# An antibody against the helical face of RaiA

An arginine near the end of a helix is the landmark of this site. In our starting model, both chains of an antibody Fv close around it with acidic and aromatic side chains. It belongs to our target, the ribosome-associated translation inhibitor RaiA.

The target sequence: MDLVLKGRGVRITDQIRRTAEHKLGKLSRLDPKVTRLEVEVTKEPNPRIDGGHRVEVACTTPRRVFRAEAAGEDVATALDQVLKRLERQILSYRGKLRRRRQSHGLESLP

The starting antibody: VH: EVQLQQPGPVLVKPGPSVKISCKASGFTFTYREMHWVKQSHGKSLEWIGLVYPEDGDTYYNQQFKGKATLTVDTSSSTAYMDLNSLTSEDSAVYYCTRTQFGTYLLDVWGTGTTVTVSS VL: QIVLTQSPALMAASPGEKVTITCSVSSSSVSNRFHWYQQKSETSPKPWIYGTSNLASGVPVRFSGSGSGTSYSLTISSMEAEDAATYYCQQPNGFIETFGGGTKLEIK

Folding the sequences together gives this model.
């Protein structure tokens, strides 16, 4: 699994990188087909929102890309919200696939 | 040097609980999963569970739910496993270990703590 | 719930013999996160083979790993006395880790 971080108006520090690695690493446990995580961190431009960050994540599997974004007072808070949103999407998608297999009665539908 | 330090052997009576420590050094404790493994004498390895040191989130082998409790103290870089309601079946060597990012290889192991439960 | 079944549970080999240890997974996995550990008496397990076929640091090149889906193997091309140990396969599935029952390999 590859992790790619990009900053827009924010320097990607070693702490931001490590925080993203272990928080988002849970996604590859949830779905072992995850091959790539692309993370974009943006400084919140609104001057009325102090210390804010926006985080956008694309979670790539062979069959689809799951995307989520969130803002938070810091990167870690935003990542927690993004993680929860991606977990829900992955679990919903896997539930949909399981119901399709049960509905068709075949494990090998081409 | 990356190390996981565990206490030496402990002898306990049936009934109460025991808490085993695992002190990490040589890496940033909050960036790795911490796992616990049981091995009864001459038996196979049994996975107990894992903890995420950053947020304290835990996942357990179903067989150990209610038996083991995994916690961390990030200020001391130490993981703990509490075993309750001790019986002779809890007599084993208990290892702590950590995962490698991406592969989930259990790449570093503690030296193990032998727990002996006897009256 | 995933079960890893190792075969054989116990075997012996003479120096120079080829050794193959197998591990069967109860349901197919698409992940290459399949690992082997070596354990000698009274010591902690050691990483041995990871990601199905990669040798851990310090592992002799006579060791190899292979497999996919539900069937994995560890092979020693030519047995040496120091290879006598117990070998465990292991696989993550979600947040749950599973070990095989172990294969005790003895030298004749």
């Amino acid at each position: 699994m590859d992790l790619v971080l990009k900053g827009r108006g924010v320097r990607i520090t070693d702490q931001i990188r490590r925080t993203a690695e272990h928080k988002l690493g849970k996604l590859s446990r949830l779905d072992p087909k995850v091959t790539r995580l692309e993370v974009e961190v943006t400084k919140e431009p609104n001057p009325r929102i102090d210390g804010g960050h926006r985080v956008e994540v694309a979670c790539t599997t062979p069959r689809r890309v799951f995307r989520a974004e969130a803002a938070g007072e810091d990167v870690a808070t935003a990542l927690d919200q993004v993680l929860k949103r991606l977990e829900r999407q992955i679990l919903s998608y896997r539930g949909k696939l399981r119901r399709r297999r049960q509905s068709h009665g075949l494990e090998s539908l081409p | 040097e990356v190390q996981l330090q565990q206490p030496g052997p402990v002898l306990v009576k049936p009934g109460p609980s025991v808490k085993i420590s695992c002190k990490a050094s040589g890496f940033t404790f909050t960036y790795r999963e911490m796992h616990w493994v049981k091995q009864s004498h001459g038996k196979s390895l049994e996975w107990i569970g894992l903890v995420y040191p950053e947020d304290g989130d835990t996942y357990y082998n179903q067989q150990f739910k209610g038996k083991a409790t995994l916690t961390v103290d990030t200020s001391s870089s130490t993981a703990y496993m509490d075993l309750n309601s001790l019986t002779s079946e809890d007599s084993a060597v208990y290892y702590c270990t950590r995962t490698q990012f991406g592969t989930y290889l259990l790449d570093v192991w503690g030296t193990g703590t032998t727990v002996t439960v006897s009256s | 719930q995933i079960v890893l079944t190792q075969s054989p549970a116990l075997m012996a080999a003479s120096p120079g013999e080829k050794v193959t240890i197998t591990c069967s997974v109860s349901s197919s996995s698409v992940s290459n996160r399949f690992h082997w550990y070596q354990q000698k008496s009274e010591t902690s397990p050691k990483p041995w083979i990871y990601g199905t076929s990669n040798l851990a640091s310090g592992v002799p090149v006579r060791f190899s790993g292979s497999g996919s889906g539900t069937s994995y193997s560890l092979t020693i091309s030519s047995m040496e006395a120091e290879d006598a140990a117990t070998y465990y396969c292991q696989q993550p599935n979600g947040f749950i880790e599973t070990f095989g029952g172990g294969t005790k390999l003895e030298i004749k």

Every structure and every effect on binding here is computed by a prediction model, with no laboratory measurement behind it. Numbering runs sequentially along each chain. I call antibody residues heavy or light; residues without either label, such as that arginine, Arg29, are the target's. Each trial is compared with the parent, the best design up to that point.

## The heavy-chain loops along the helix

Trial 1 puts glutamate in place of heavy Asp57, a CDR-H2 residue salt-bridged to Lys26, and tryptophan in place of heavy Tyr104, which reaches from CDR-H3 to lie against Arg29 and hydrogen-bond to Ser28 and the Gly25 backbone. The pair is predicted to boost binding, and becomes the parent. Glutamate keeps the bridge, while tryptophan gives up the hydrogen bonds and covers Gly25 and Arg29. A broad ring may suit the flat patch a glycine leaves on a helix, though we cannot separate the two mutations.

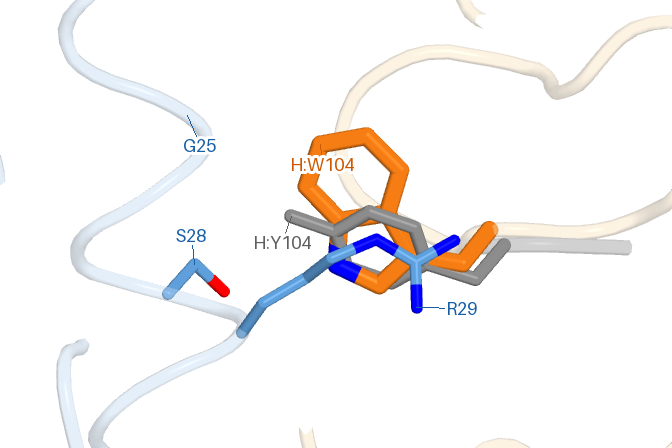
Tryptophan in place of heavy Tyr104, with the old side chain gray, the new one orange, and target Gly25, Ser28 and Arg29 blue. Throughout, dashed lines are the polar contacts of just the one model drawn; the text follows the consensus of the predictions, so the two can differ.

In trial 2 we have isoleucine in place of heavy Thr30, whose backbone hydrogen-bonds to His22, and leucine in place of heavy Tyr52, which rests against His22 and Lys26. Predicted binding is much weaker. Isoleucine only grazes His22, and leucine only grazes Lys26. Losing the ring that spans those neighbouring helical turns is a plausible cause, but either mutation could contribute.

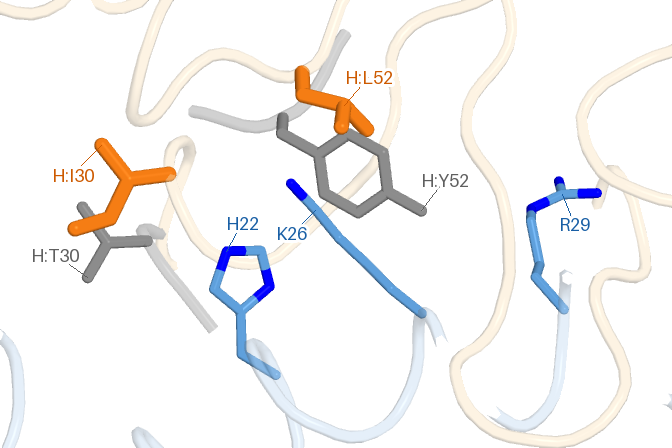
Leucine in place of heavy Tyr52 and isoleucine in place of heavy Thr30, with target His22, Lys26 and Arg29.

Trial 3 reverses a charge, with lysine in place of heavy Asp55, another salt-bridge partner of Lys26. This design comes out ahead in the prediction and takes over as parent. The lysine pairs with Asp80, and heavy Trp104 picks up a hydrogen bond to Ser28. Since heavy Glu57 already serves Lys26, I infer that engaging a fresh partner is worth more than offering Lys26 another acid.

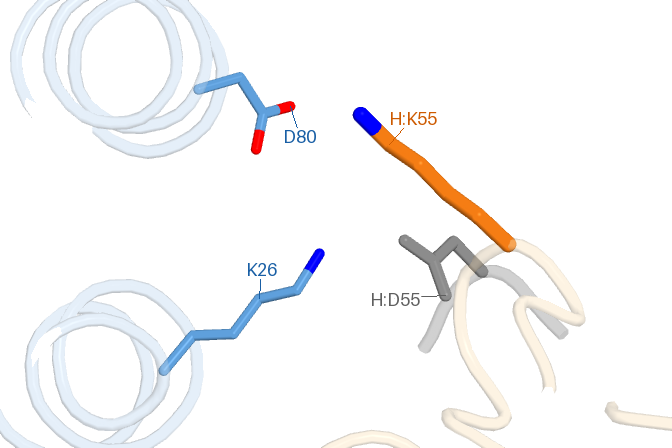
Lysine in place of heavy Asp55, with target Lys26 and Asp80.

## Where the light chain meets the end of the helix

Trial 4 combines lysine in place of heavy Tyr31, which lies against Arg18 and His22, with arginine in place of light Gly94, whose backbone hydrogen-bonds to Arg29. The modelled interaction gets far weaker. The lysine touches His22 but leaves Arg18, and the heavy Lys55 bridge to Asp80 disappears. The arginine keeps the backbone bond and reaches Leu30 and Pro32, but sits near the target's own Arg94. Repulsion may outweigh those added contacts.

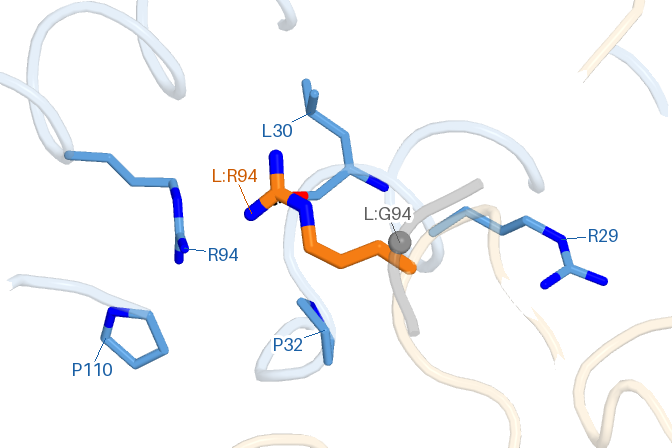
Arginine in place of light Gly94, with target Arg29, Leu30, Pro32 and Arg94.

For trial 5, take arginine in place of heavy Tyr59, which just brushes Lys26, and tyrosine in place of light Phe95, which nestles among Lys26, Arg29 and Leu30. The variant falls far behind in the prediction. The model cannot place the antibody reliably, so there are no contacts to interpret, although a positive charge near Lys26 is a reasonable suspect.

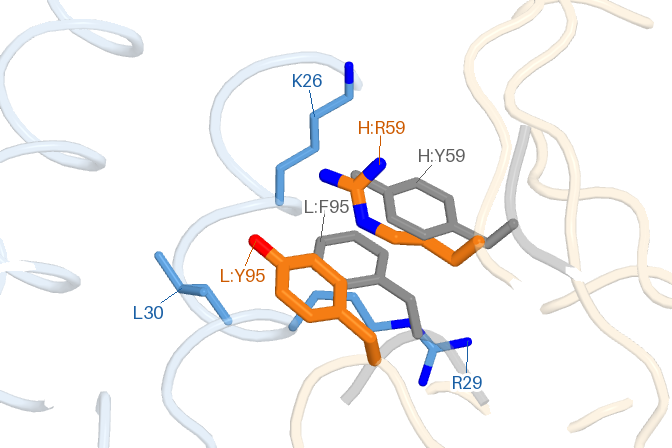
Tyrosine in place of light Phe95 and arginine in place of heavy Tyr59, with target Lys26, Arg29 and Leu30.

Trial 6 again has tyrosine in place of light Phe95, now with isoleucine in place of light Val30, a CDR-L1 residue touching Lys33. It is a poorer predicted binder than the parent. Isoleucine meets Pro32 instead. Tyrosine stays against Arg29 and hydrogen-bonds to the Lys26 backbone, but loses Leu30. The new polar bond may be poor compensation for that hydrophobic contact.

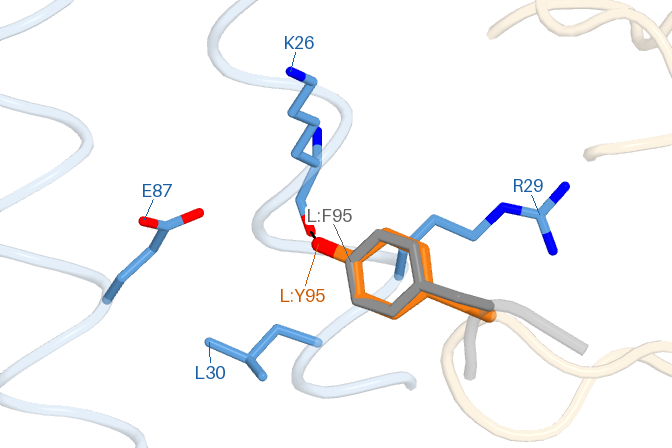
Tyrosine in place of light Phe95, with target Lys26, Arg29, Leu30 and Glu87.

Trial 7 brings alanine in place of heavy Glu57, the partner of Lys26, and lysine in place of light Arg33, which hydrogen-bonds to the Ser28 backbone. Together they are predicted to diminish binding. Alanine makes no lasting contact, and lysine merely skims Ser28 and Pro32. Each mutation removes a polar link, so either could be responsible.

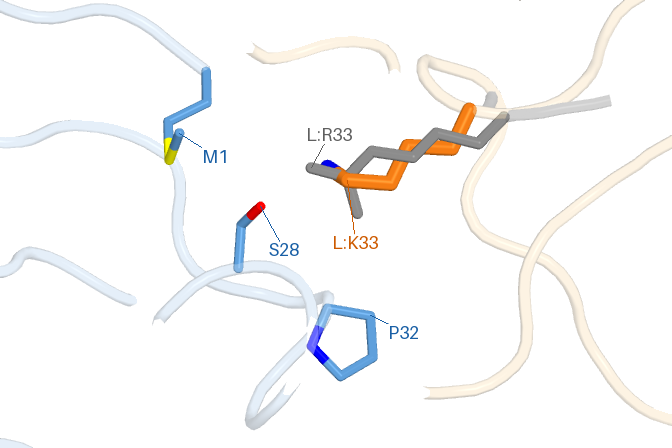
Lysine in place of light Arg33, with target Met1, Ser28 and Pro32.

## CDR-H3 and the charged contacts

Trial 8 is a single mutation, valine in place of heavy Thr103, a CDR-H3 residue with no persistent hold on the target. Predicted binding is essentially unchanged, and we keep the parent. Valine makes no lasting contact either, though some contacts shuffle elsewhere, mostly around His22. The two side chains are similar in shape, and the hydroxyl appears dispensable.

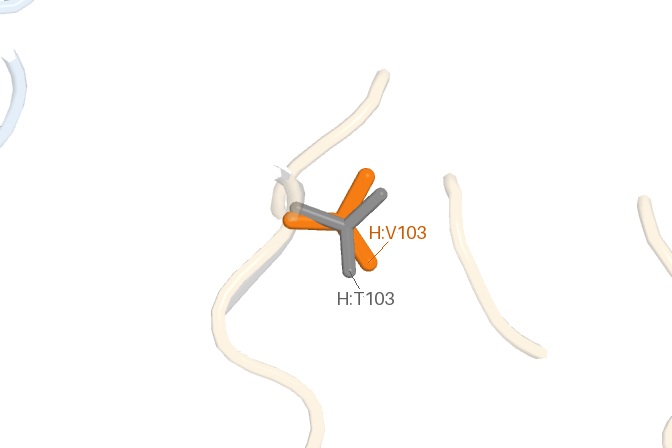
Valine in place of heavy Thr103, with no target residue near enough to draw.

In trial 9 we see glutamine in place of heavy Glu57, again the Lys26 partner, and methionine in place of heavy Phe101, which covers Met1, Glu21 and Gly25. The modelled interaction gets weaker. Glutamine lets go of Lys26, and methionine leaves the phenylalanine's patch for His22. Both the charge and the flat ring may matter, but this pair cannot tell us how much.

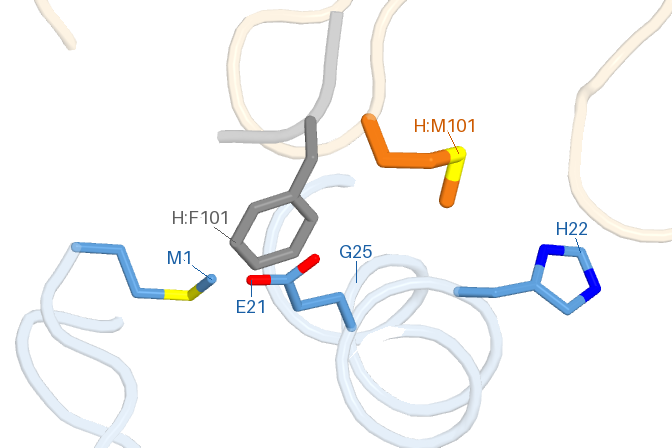
Methionine in place of heavy Phe101, with target Met1, Glu21, His22 and Gly25.

Trial 10 sets glutamine in place of heavy Glu33, which lies against Arg29 and forms a salt bridge with it, and aspartate in place of light Arg33, the donor to the Ser28 backbone. This is a far poorer predicted binder, with no dependable bound arrangement. Chemistry offers two possible reasons: glutamine cannot balance the arginine's charge, and aspartate cannot donate to a backbone carbonyl.

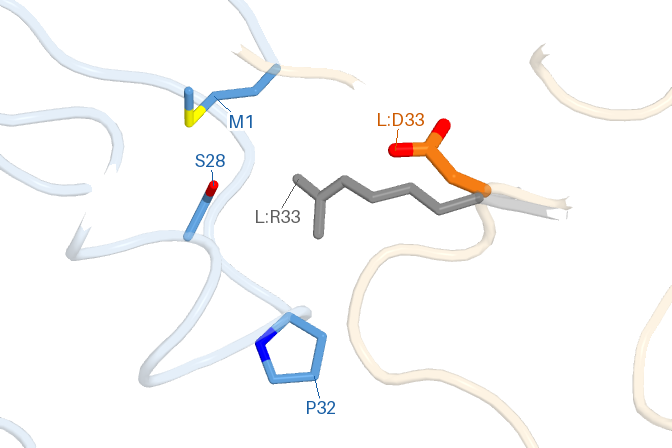
Aspartate in place of light Arg33, overlaid on the parent's pose, with target Met1, Ser28 and Pro32.

## CDR-L3 between Lys26 and Leu30

Trial 11 isolates tyrosine in place of light Phe95, the ring among Lys26, Arg29 and Leu30. On its own, this mutation comes out behind in the prediction. The ring still meets Lys26 and Arg29, but Leu30 again drops away. I infer that the hydroxyl is awkward in this partly hydrophobic niche and shifts the ring.

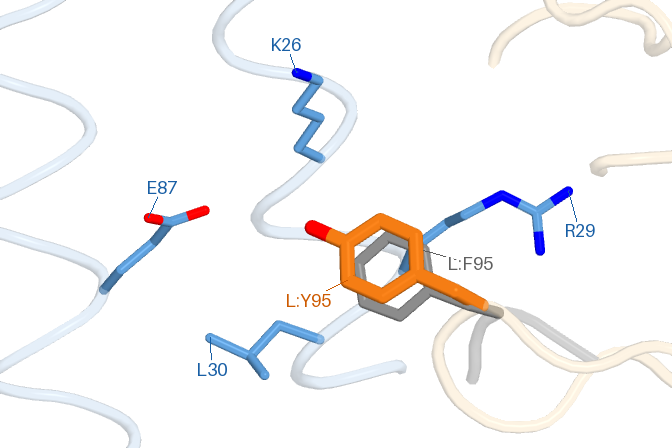
Tyrosine in place of light Phe95, with target Lys26, Arg29, Leu30 and Glu87.

Trial 12 tries leucine in place of the same light Phe95. Predicted binding is much weaker. Leucine holds Arg29 and Leu30 but loses Lys26, which heavy Tyr59 now touches. So hydrophobicity alone seems insufficient: the niche probably favors a flat ring that can lie along both long basic side chains.

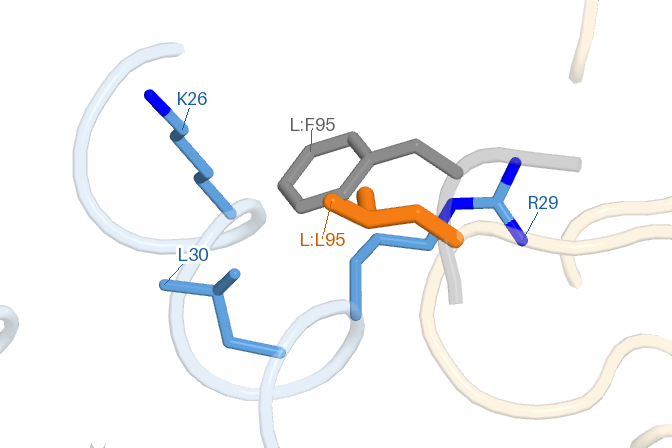
Leucine in place of light Phe95, with target Lys26, Arg29 and Leu30.

## Around His22 and across to CDR-L3

Trial 13 pairs tyrosine in place of heavy Arg32, in CDR-H1, with valine in place of heavy Thr103. Neither original residue keeps contact with the target. The result is a better predicted binder, and both mutations pass into the new parent. Tyrosine only brushes His22, and valine stays clear. Elsewhere, heavy Tyr31 and Tyr52 gain contacts with His22, while heavy Glu54 loses its hydrogen bond there and light Phe95 loses Leu30.

Valine alone was neutral, which points to the tyrosine, at least in this combination. Its slight contact explains little; perhaps it settles the loop, or relieves positive charge facing a basic helix.

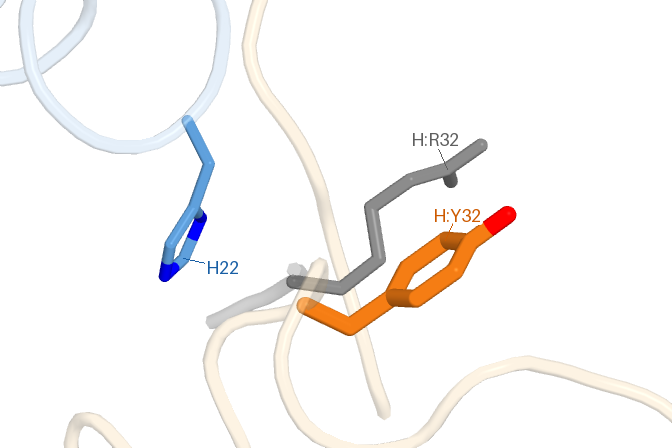
Tyrosine in place of heavy Arg32, with target His22.

Trial 14 places serine in place of heavy Tyr52, the ring against His22 and Lys26. The mutation is predicted to diminish binding. Serine falls short of the target, and new hydrogen bonds from heavy Glu54 to His22 and heavy Gln100 to Arg18 do not make up the difference. With only one residue changed, we have direct support for the ring's contribution.

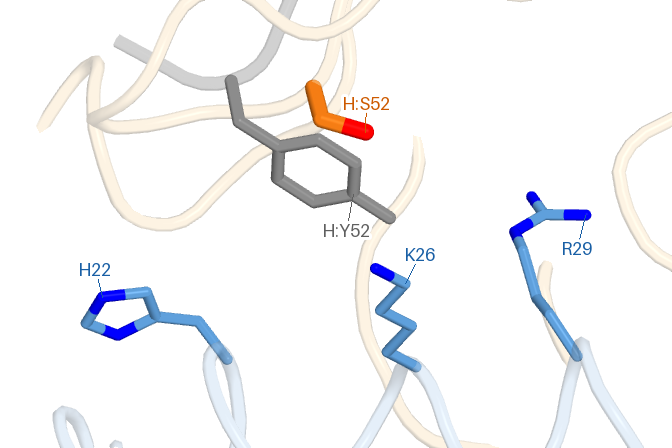
Serine in place of heavy Tyr52, with target His22, Lys26 and Arg29.

Trial 15 introduces two acids: glutamate in place of that same heavy Tyr52, and glutamate in place of light Gly94, the backbone partner of Arg29. The design lands far behind in the prediction, and the model finds no convincing way to seat it. Opposite charge is apparently no guarantee near a basic surface. The missing ring, or crowding where glycine stood, could be the cause.

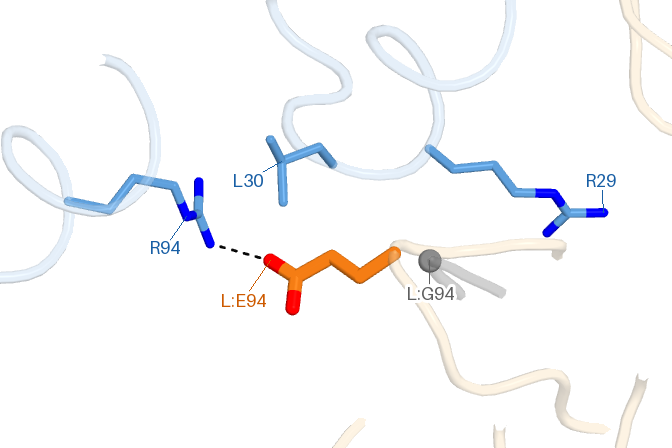
Glutamate in place of light Gly94, with target Arg29, Leu30 and Arg94.

Trial 16 has glycine in place of heavy Tyr31, which rests on Arg18 and bonds to His22 through its backbone, and isoleucine in place of heavy Tyr52, beside His22 and Lys26. The modelled interaction gets much weaker. Glycine hardly reaches His22, and isoleucine only skims His22 and Lys26. Removing both rings probably leaves this stretch of helix poorly covered.

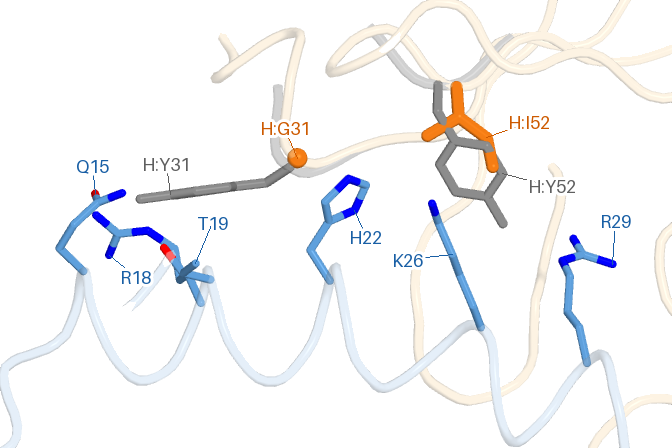
Isoleucine in place of heavy Tyr52 and glycine in place of heavy Tyr31, with target Arg18, His22 and Lys26 among the residues drawn.

In trial 17, phenylalanine stands in place of heavy Tyr31, the neighbour of Arg18 and His22. The prediction is about level, so the parent stays. Phenylalanine reproduces both the Arg18 contact and the backbone bond to His22, suggesting that the hydroxyl adds little here.

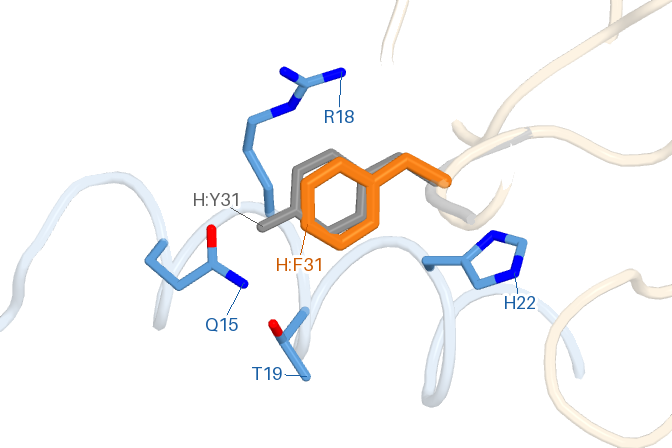
Phenylalanine in place of heavy Tyr31, with target Gln15, Arg18, Thr19 and His22.

Trial 18 joins methionine in place of heavy Tyr32, which brushes His22, with lysine in place of light Phe95, which lies against Lys26 and Arg29. Predicted binding is far weaker. Methionine makes no lasting contact, lysine scarcely meets Arg29, and heavy Tyr52 slips off His22. A positive charge replacing a ring between basic residues is a likely liability, though methionine may share the blame.

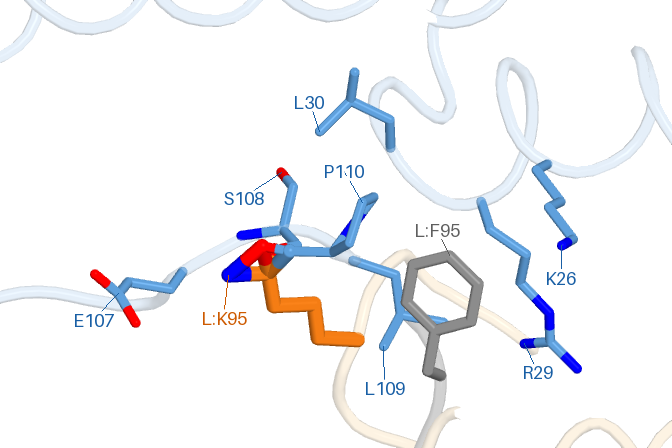
Lysine in place of light Phe95, with target Lys26, Arg29 and Leu30 among the residues drawn.

## The interface as a whole

The best design comes from trial 13. It is a far better predicted binder than the start, and its interface is modelled with confidence. It carries heavy Tyr32, Lys55, Glu57, Val103 and Trp104, with the light chain unchanged.

Its sequence: VH: EVQLQQPGPVLVKPGPSVKISCKASGFTFTYYEMHWVKQSHGKSLEWIGLVYPEKGETYYNQQFKGKATLTVDTSSSTAYMDLNSLTSEDSAVYYCTRTQFGVWLLDVWGTGTTVTVSS VL: QIVLTQSPALMAASPGEKVTITCSVSSSSVSNRFHWYQQKSETSPKPWIYGTSNLASGVPVRFSGSGSGTSYSLTISSMEAEDAATYYCQQPNGFIETFGGGTKLEIK

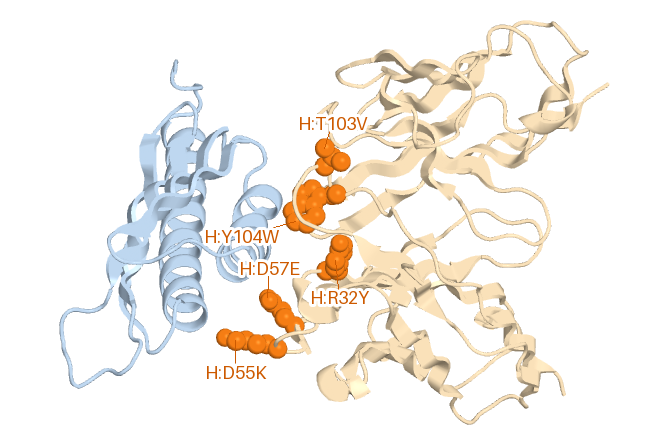
The final complex, with the target pale blue, the antibody pale orange, and side chains that differ from the start as orange spheres.

So what does RaiA want? The predictions favor aromatic rings along its basic helix. The clearest cases are tyrosine at heavy 52, against His22 and Lys26, and phenylalanine at light 95, against Lys26 and Arg29. Heavy 31 takes either ring beside Arg18. Paired mutations also support phenylalanine at heavy 101 and tryptophan at heavy 104 around Gly25, and tyrosine at heavy 32.

Among those rings, the predictions favor charges with specific partners. Lysine at heavy 55, facing Asp80, is the one tested alone. The best design also uses heavy Glu57 for Lys26, heavy Glu54 for Lys23, and heavy Glu33 and light Glu97 for Arg29, while light Arg33 and Gly94 hydrogen-bond to the Ser28 backbone and Arg29 respectively.

They disfavor trading the rings for small, aliphatic or charged side chains, or adding a hydroxyl at light 95. On the evidence of paired mutations, they also argue against neutralizing the acids that face Lys26 and Arg29, and against a charged side chain at light 94.